How does a small protein grip a surface that is greasy in places and charged in others? This largely helical site, on a phosphotransferase from Strongyloidea, mixes leucines, valines and tyrosines with lysine, arginine and glutamate. A binder has to cover the nonpolar parts without stranding charges away from water.

The target, possibly a single domain of the protein: MISGMYMGELVRIVIEKLARKGVMFKGDATAISKAGCFATKHVSEVETELEEGGKEKSFPKTREILREIGVRNITDEDCLHVAYISASVSTRAAYLTAAAIAEVLNHMKRPFVTVGVDGSVYRFHPFFKRLLDEKITALIDSGVKVTFG

The starting design, a 93-residue minibinder: SSPKWERAREIVDSVPDPKLRKKLKKQLAKIEKLSESGPSSLSDVVVFIDAIFAFIFIMFDNITSKKELRLLIKLIKIFLELIEEAVDKVASN

Here is the predicted structure of the unmutated complex.
């Protein structure tokens, strides 16, 4: 299942565990422990900022998101970690979903297939959409032509 | 072996906790062996991807220091590149 709600919640759970271990947010897990506080749009925005950043990243958007959630002790390094945790979760989801779709398409043995993927993650997470579309195309048999609708 | 595998092994060797380091060395060796076999099918790629993310989440669950988290971030960068290579190899078959 690849719901945007599940992606954000998985990121939140990982970050909460790391904060409780004292490795993030100077050990303060209070704000990040609220279920649902890290949404699909946050996963997308954090990854976009990572992709757009340079060597001197201060992660202003990621910091703003965490502050809006209520996290008080936010370092630049915490923001980098949030970004890579988000990327790990979304990339895993994209690759596993692509493999599942490609398996179905390859077993259908149809030369022309239109793939319709819909959902808040696919529509509003451009890195996820790009990665998913690219890996479906890469994994289908050469005799299958796919169009993304 | 490629420079990416050498760098990954070096990072795992630098993990401070010896019990975690041993677990990660075993999992990295499994991933490397899957890569050497040369994924040739979709199911081979899924197994390879699963093994990489199993490593990542084992480390997330067992990290106790900022140093270990920094090491994991470096490994994630390498692993995402290795996944891309594996997918590209299968796509070119």
């Amino acid at each position: 299942m690849i719901s945007g709600m599940y992606m954000g919640e998985l990121v939140r759970i990982v970050i909460e565990k790391l904060a409780r271990k004292g490795v993030m947010f100077k050990g303060d897990a209070t704000a990040i422990s609220k279920a649902g506080c890290f949404a699909t749009k946050h996963v997308s925005e954090v990854e976009t900022e990572l992709e757009e950043g340079g060597k001197e990243k201060s992660f202003p958007k990621t910091r703003e998101i965490l502050r809006e959630i209520g996290v008080r002790n936010i370092t630049d390094e915490d923001c980098l970690h949030v970004a890579y945790i988000s990327a790990s979760v979304s990339t895993r989801a994209a690759y596993l979903t692509a493999a599942a779709i490609a398996e179905v398409l390859n077993h259908m043995k149809r030369p022309f297939v239109t793939v319709g993927v819909d959902g808040s993650v696919y529509r509003f997470h451009p890195f996820f959409k790009r990665l998913l579309d690219e890996k479906i195309t890469a994994l289908i048999d050469s005799g299958v032509k796919v169009t993304f609708g | 072996s490629s420079p990416k595998w050498e760098r990954a092994r070096e990072i795992v060797d630098s993990v401070p906790d010896p019990k975690l380091r041993k677990k990660l060395k075993k999992q990295l060796a499994k991933i490397e062996k899957l890569s050497e076999s040369g994924p040739s099918s979709l199911s081979d790629v899924v197994v390879f991807i699963d093994a990489i993310f199993a490593f990542i989440f084992i480390m997330f669950d067992n990290i106790t220091s900022k140093k270990e988290l920094r090491l994991l971030i470096k490994l994630i960068k390498i692993f995402l590149e290795l996944i891309e290579e594996a997918v590209d190899k299968v796509a070119s078959n």

All structures and binding outcomes here are computational predictions, and none has been measured. Every replacement is made in the binder, and each trial is compared with the incumbent, the best design so far.

What happens with L to Y at position 42, F to Y at position 60 and D to F at position 88 together? On helix 3, L42 touches target A102, E103 and L139, and F60 meets target V14 and I85. On helix 4, D88 grazes target K135.

Result: The trio is predicted to be harmless but no improvement, so it is set aside. Y42 moves to target L131, Y60 adds target L18, and F88 finds no steady partner. Individual gains and losses could be cancelling.

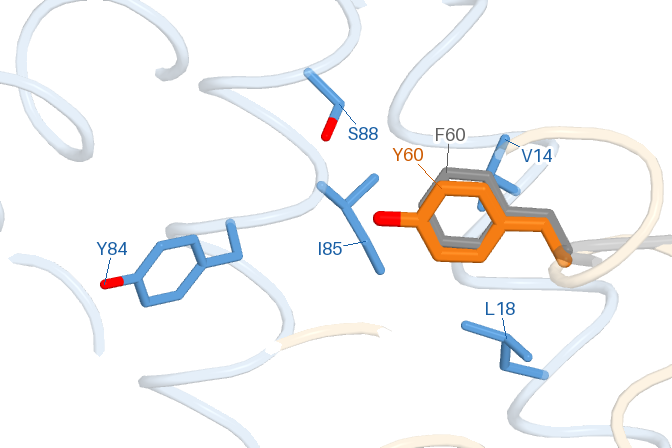
F to Y at position 60, with the old side chain gray, the new one orange, and target V14, L18, Y84, I85 and S88 blue. Here and below, any dashes link polar atoms that lie close in one sampled model; only those that persist from model to model count as bonds in the text.

What about I to E at position 73, where helix 4 rests against target H81 and Y84?

Result: This is predicted to be harmful, and no reliable bound arrangement emerges. A carboxylate probably covers those rings less well than a nonpolar side chain.

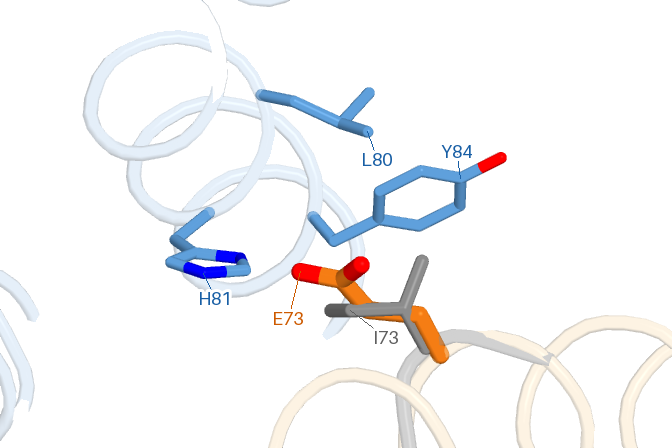
I to E at position 73, beside target H81 and Y84.

How does D to Y at position 61 fare? This helix 3 aspartate forms a salt bridge with target K17 and a backbone hydrogen bond to target K21.

Result: Tyrosine is predicted to be harmful, leaving the binder's placement uncertain. Losing the charge pair is a plausible cause, as is the added bulk.

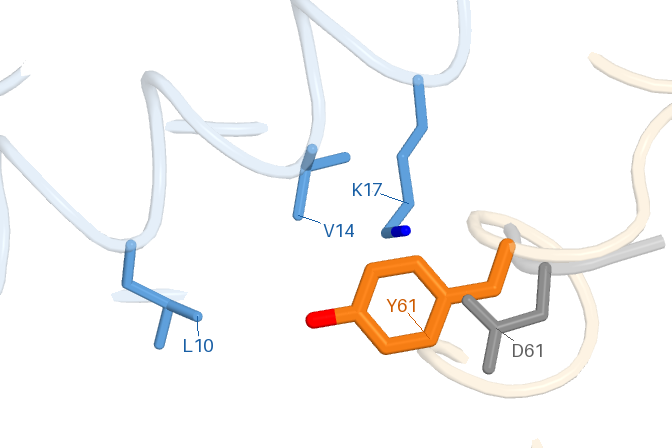
D to Y at position 61, near target L10, V14 and K17.

What does L to A at position 69 do? The helix 4 leucine nestles among target L18, M24 and H81.

Result: It is predicted to be very harmful, with no dependable model of the complex. Alanine is probably too short to fill this mostly nonpolar patch.

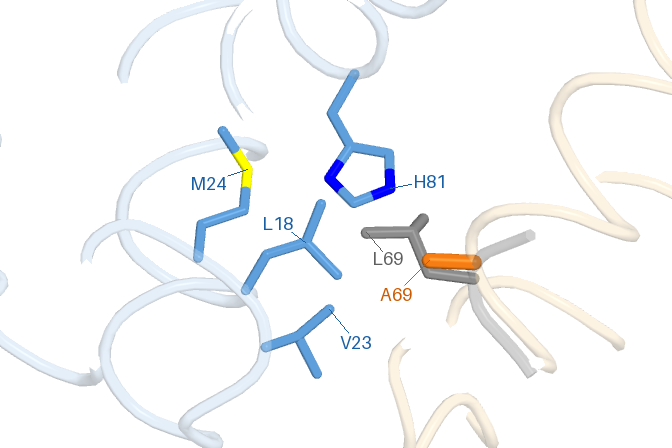
L to A at position 69, among target L18, V23, M24 and H81.

And R to L at position 70, next door, where arginine lies against target E77 and forms a salt bridge with it?

Result: The replacement is predicted to be harmful, and the binder cannot be placed with confidence. The likely cost is that leucine offers target E77 no opposite charge.

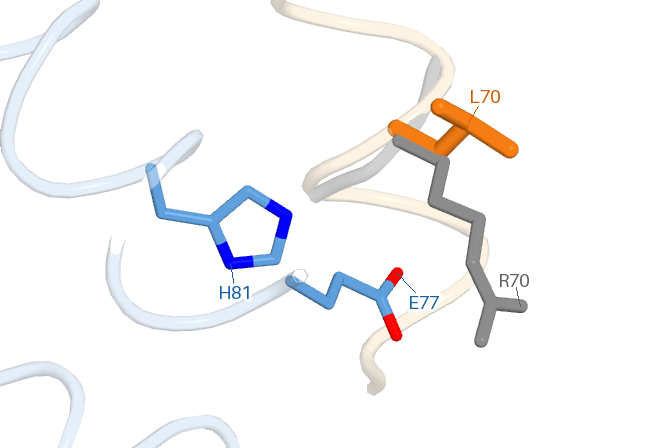
R to L at position 70, near target E77 and H81.

What of L to N at position 69, the leucine that contacts target L18, M24 and H81?

Result: Asparagine is predicted to be very harmful, and the docking is unresolved. It is close to leucine in size but polar, so together with alanine it suggests a need for both bulk and hydrophobicity.

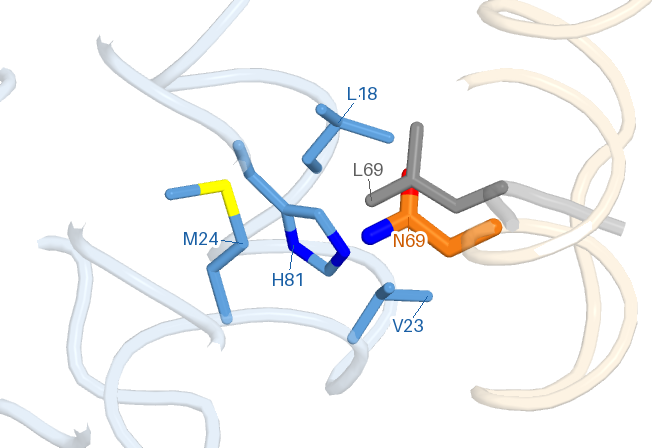
L to N at position 69, among target L18, V23, M24 and H81.

What follows from L to W at position 42, where leucine touches target A102, E103 and L139?

Result: Tryptophan is predicted to be very helpful, and this design becomes the incumbent. W42 lies against target L131, E134 and K135. Elsewhere, binder D50 gains a hydrogen bond to target Y95, binder L80 and V87 reach target A87 and F127 respectively, and binder F53 leaves target T91. The broad ring may bury more surface while reseating the binder.

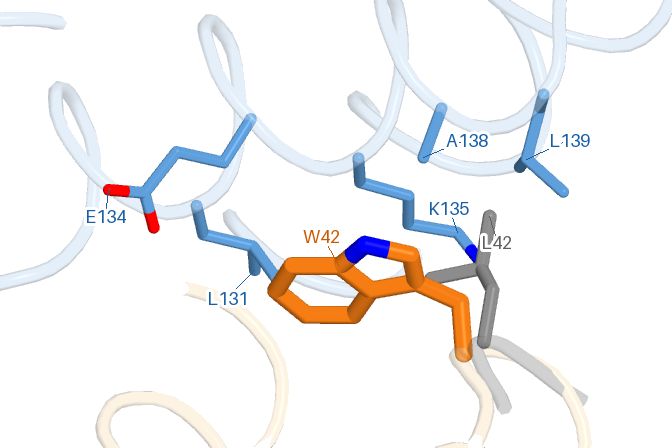
L to W at position 42, with the old binder laid onto the new pose near target L131, E134 and K135.

How about F to Q at position 53, on helix 3, where the ring contacts target S88 and R92?

Result: This trial is predicted to be very harmful. Q53 keeps only target R92, which binder F57 now loses, although W42 adds target L139. A flexible amide probably cannot reproduce the ring's flat packing surface.

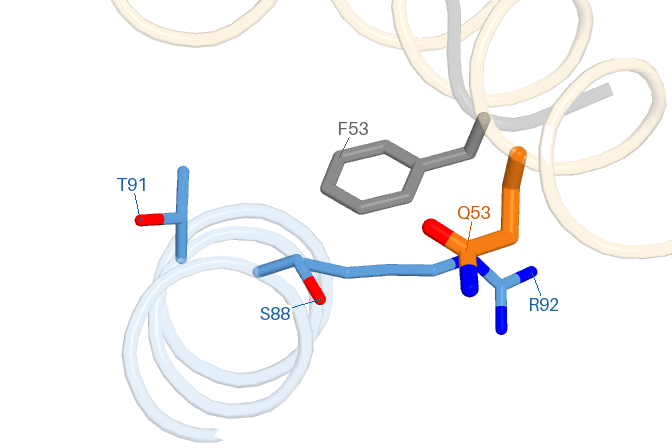
F to Q at position 53, beside target S88, T91 and R92.

What comes of I to A at position 49, a helix 3 contact with target Y95?

Result: Trimming it is predicted to be harmful. A49 still touches target Y95 and some contacts appear elsewhere, but binder E84 loses its salt bridge to target R130. Thinner coverage of the tyrosine may be responsible.

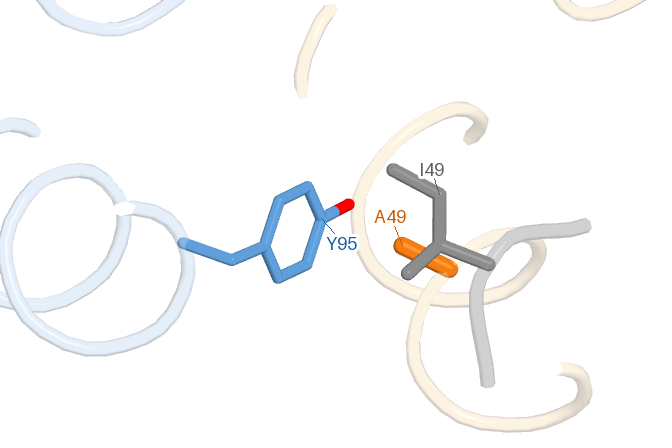
I to A at position 49, beside target Y95.

Does L to V at position 80 matter? This helix 4 leucine sits against target A87 and T91.

Result: Valine is predicted to be very harmful, and yields no trustworthy complex. Both residues are nonpolar, so valine's shorter reach or weaker helix preference may explain it.

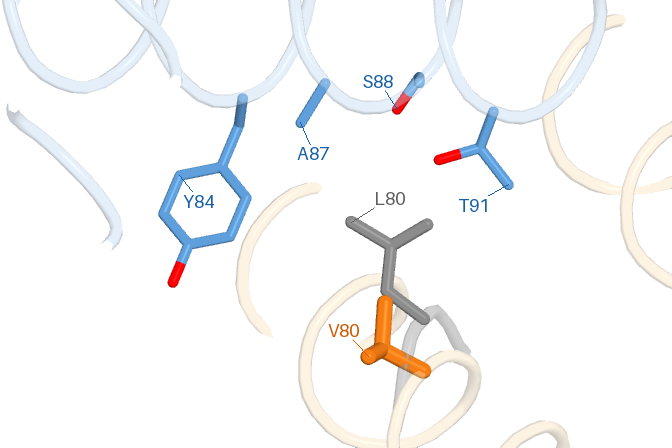
L to V at position 80, near target Y84, A87, S88 and T91.

What about combining S to E at position 35, W to L at position 42 and K to E at position 77? S35, on helix 2, has no steady target contact. W42 touches target L131, E134 and K135, while K77, on helix 4, leans on target Y84.

Result: The combination is predicted to be very harmful, with the binding geometry uncertain. Undoing the tryptophan probably contributes, but the glutamates' share cannot be separated.

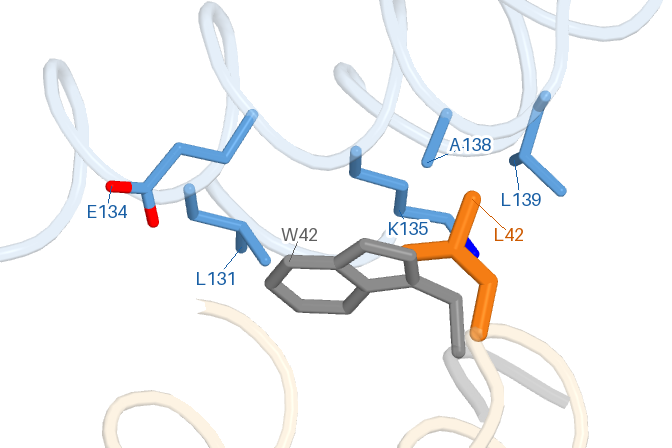
W to L at position 42, with the variant laid onto the earlier pose near target L131, E134 and K135.

How do V to A at position 46, I to L at position 83 and E to K at position 84 fare together? V46, on helix 3, touches target Y95. On helix 4, I83 meets target T91 and F127, and E84 pairs with target R130.

Result: The set is predicted to be helpful, and all three enter the incumbent. L83 packs against target Y95, K84 brushes that ring, and A46 grazes target L96 and A99. W42 gains target A98, A99 and A102. That packing may outweigh the lost links from binder E84 and D88 to target R130, D50 to target Y95, and F57 to target R92. No single replacement can take the credit.

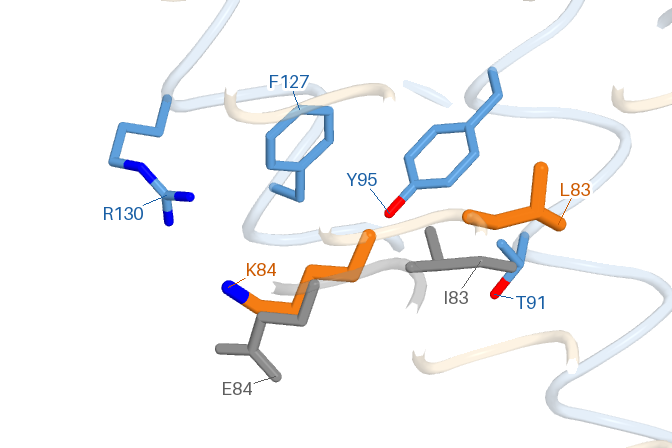
I to L at position 83 and E to K at position 84, near target T91, Y95, F127 and R130.

What does V to T at position 87 do, where helix 4 meets target Y95 and F127?

Result: Threonine is predicted to be harmful. It holds no steady contact, and W42 loses target A98 and A102. The shape is similar, so a hydroxyl probably suits this aromatic patch less well than a methyl.

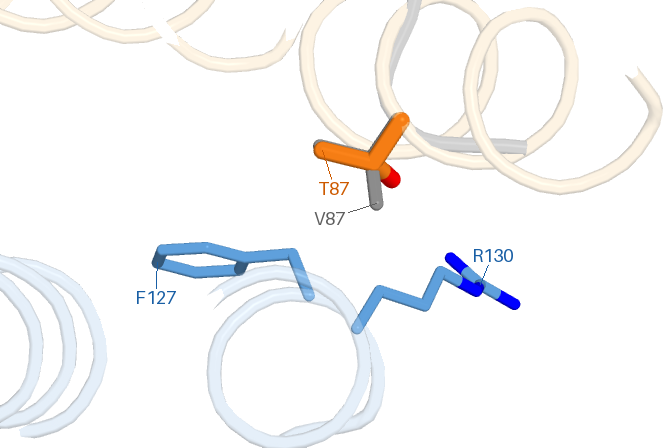
V to T at position 87, with the old binder laid onto the new pose near target F127 and R130.

And D to N at position 50, on helix 3, which now has no steady target partner?

Result: Removing the charge is predicted to be harmless, with no clear gain, so the incumbent stays. N50 only skims target L96, suggesting that little depends on this charge.

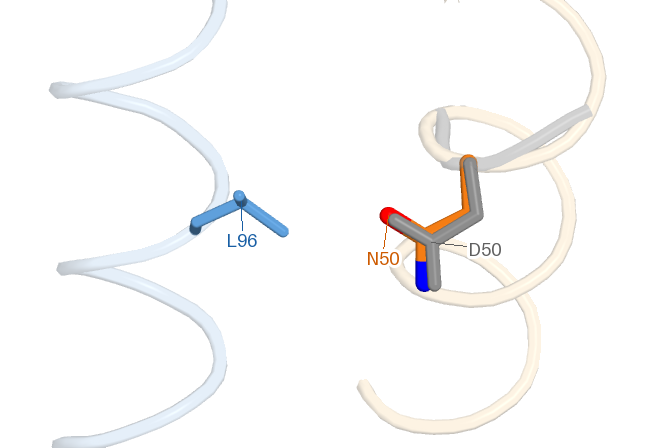
D to N at position 50, near target L96.

What happens with F to I at position 60, whose ring now contacts target V14, K17 and L18?

Result: Isoleucine is predicted to be helpful and is kept. I60 retains target V14 and K17, binder D61 regains its salt bridge with target K17, and binder I49 reaches target R92. The smaller side chain may let the neighboring charges approach, room that the earlier tyrosine would not offer.

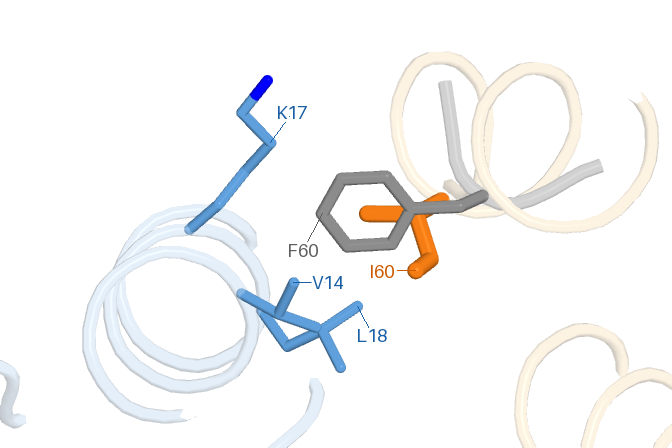
F to I at position 60, beside target V14, K17 and L18.

The best design overall carries W42, A46, I60, L83 and K84, and its predicted binding is far better than the start's, with a confidently modelled interface.

Its sequence: SSPKWERAREIVDSVPDPKLRKKLKKQLAKIEKLSESGPSSWSDVAVFIDAIFAFIFIMIDNITSKKELRLLIKLIKIFLELLKEAVDKVASN

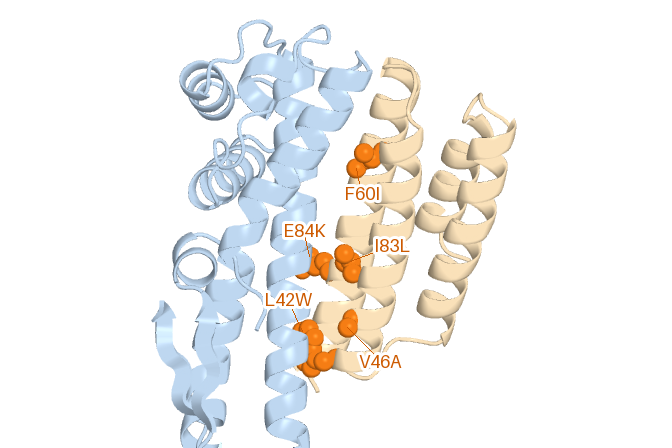
The final complex, with the target pale blue, the binder pale orange, and side chains that differ from the start as orange spheres.

The predictions favor a nonpolar face spanning binder helices 3 and 4. On helix 3, that means tryptophan at 42 over the target's alanines, isoleucine at 49 against target Y95, an aromatic ring at 53 beside target R92, and isoleucine rather than phenylalanine at 60. Helix 4 does best with leucines at 69 and 80, isoleucine at 73 and valine at 87. Binder D61 and R70 supply matching charges for target K17 and E77, while binder A46, L83 and K84 are supported only as a group. The predictions argue against shortening the side chains at 49, 69 or 80, putting polar groups at 53, 69, 73 or 87, and giving up the charges at 61 or 70.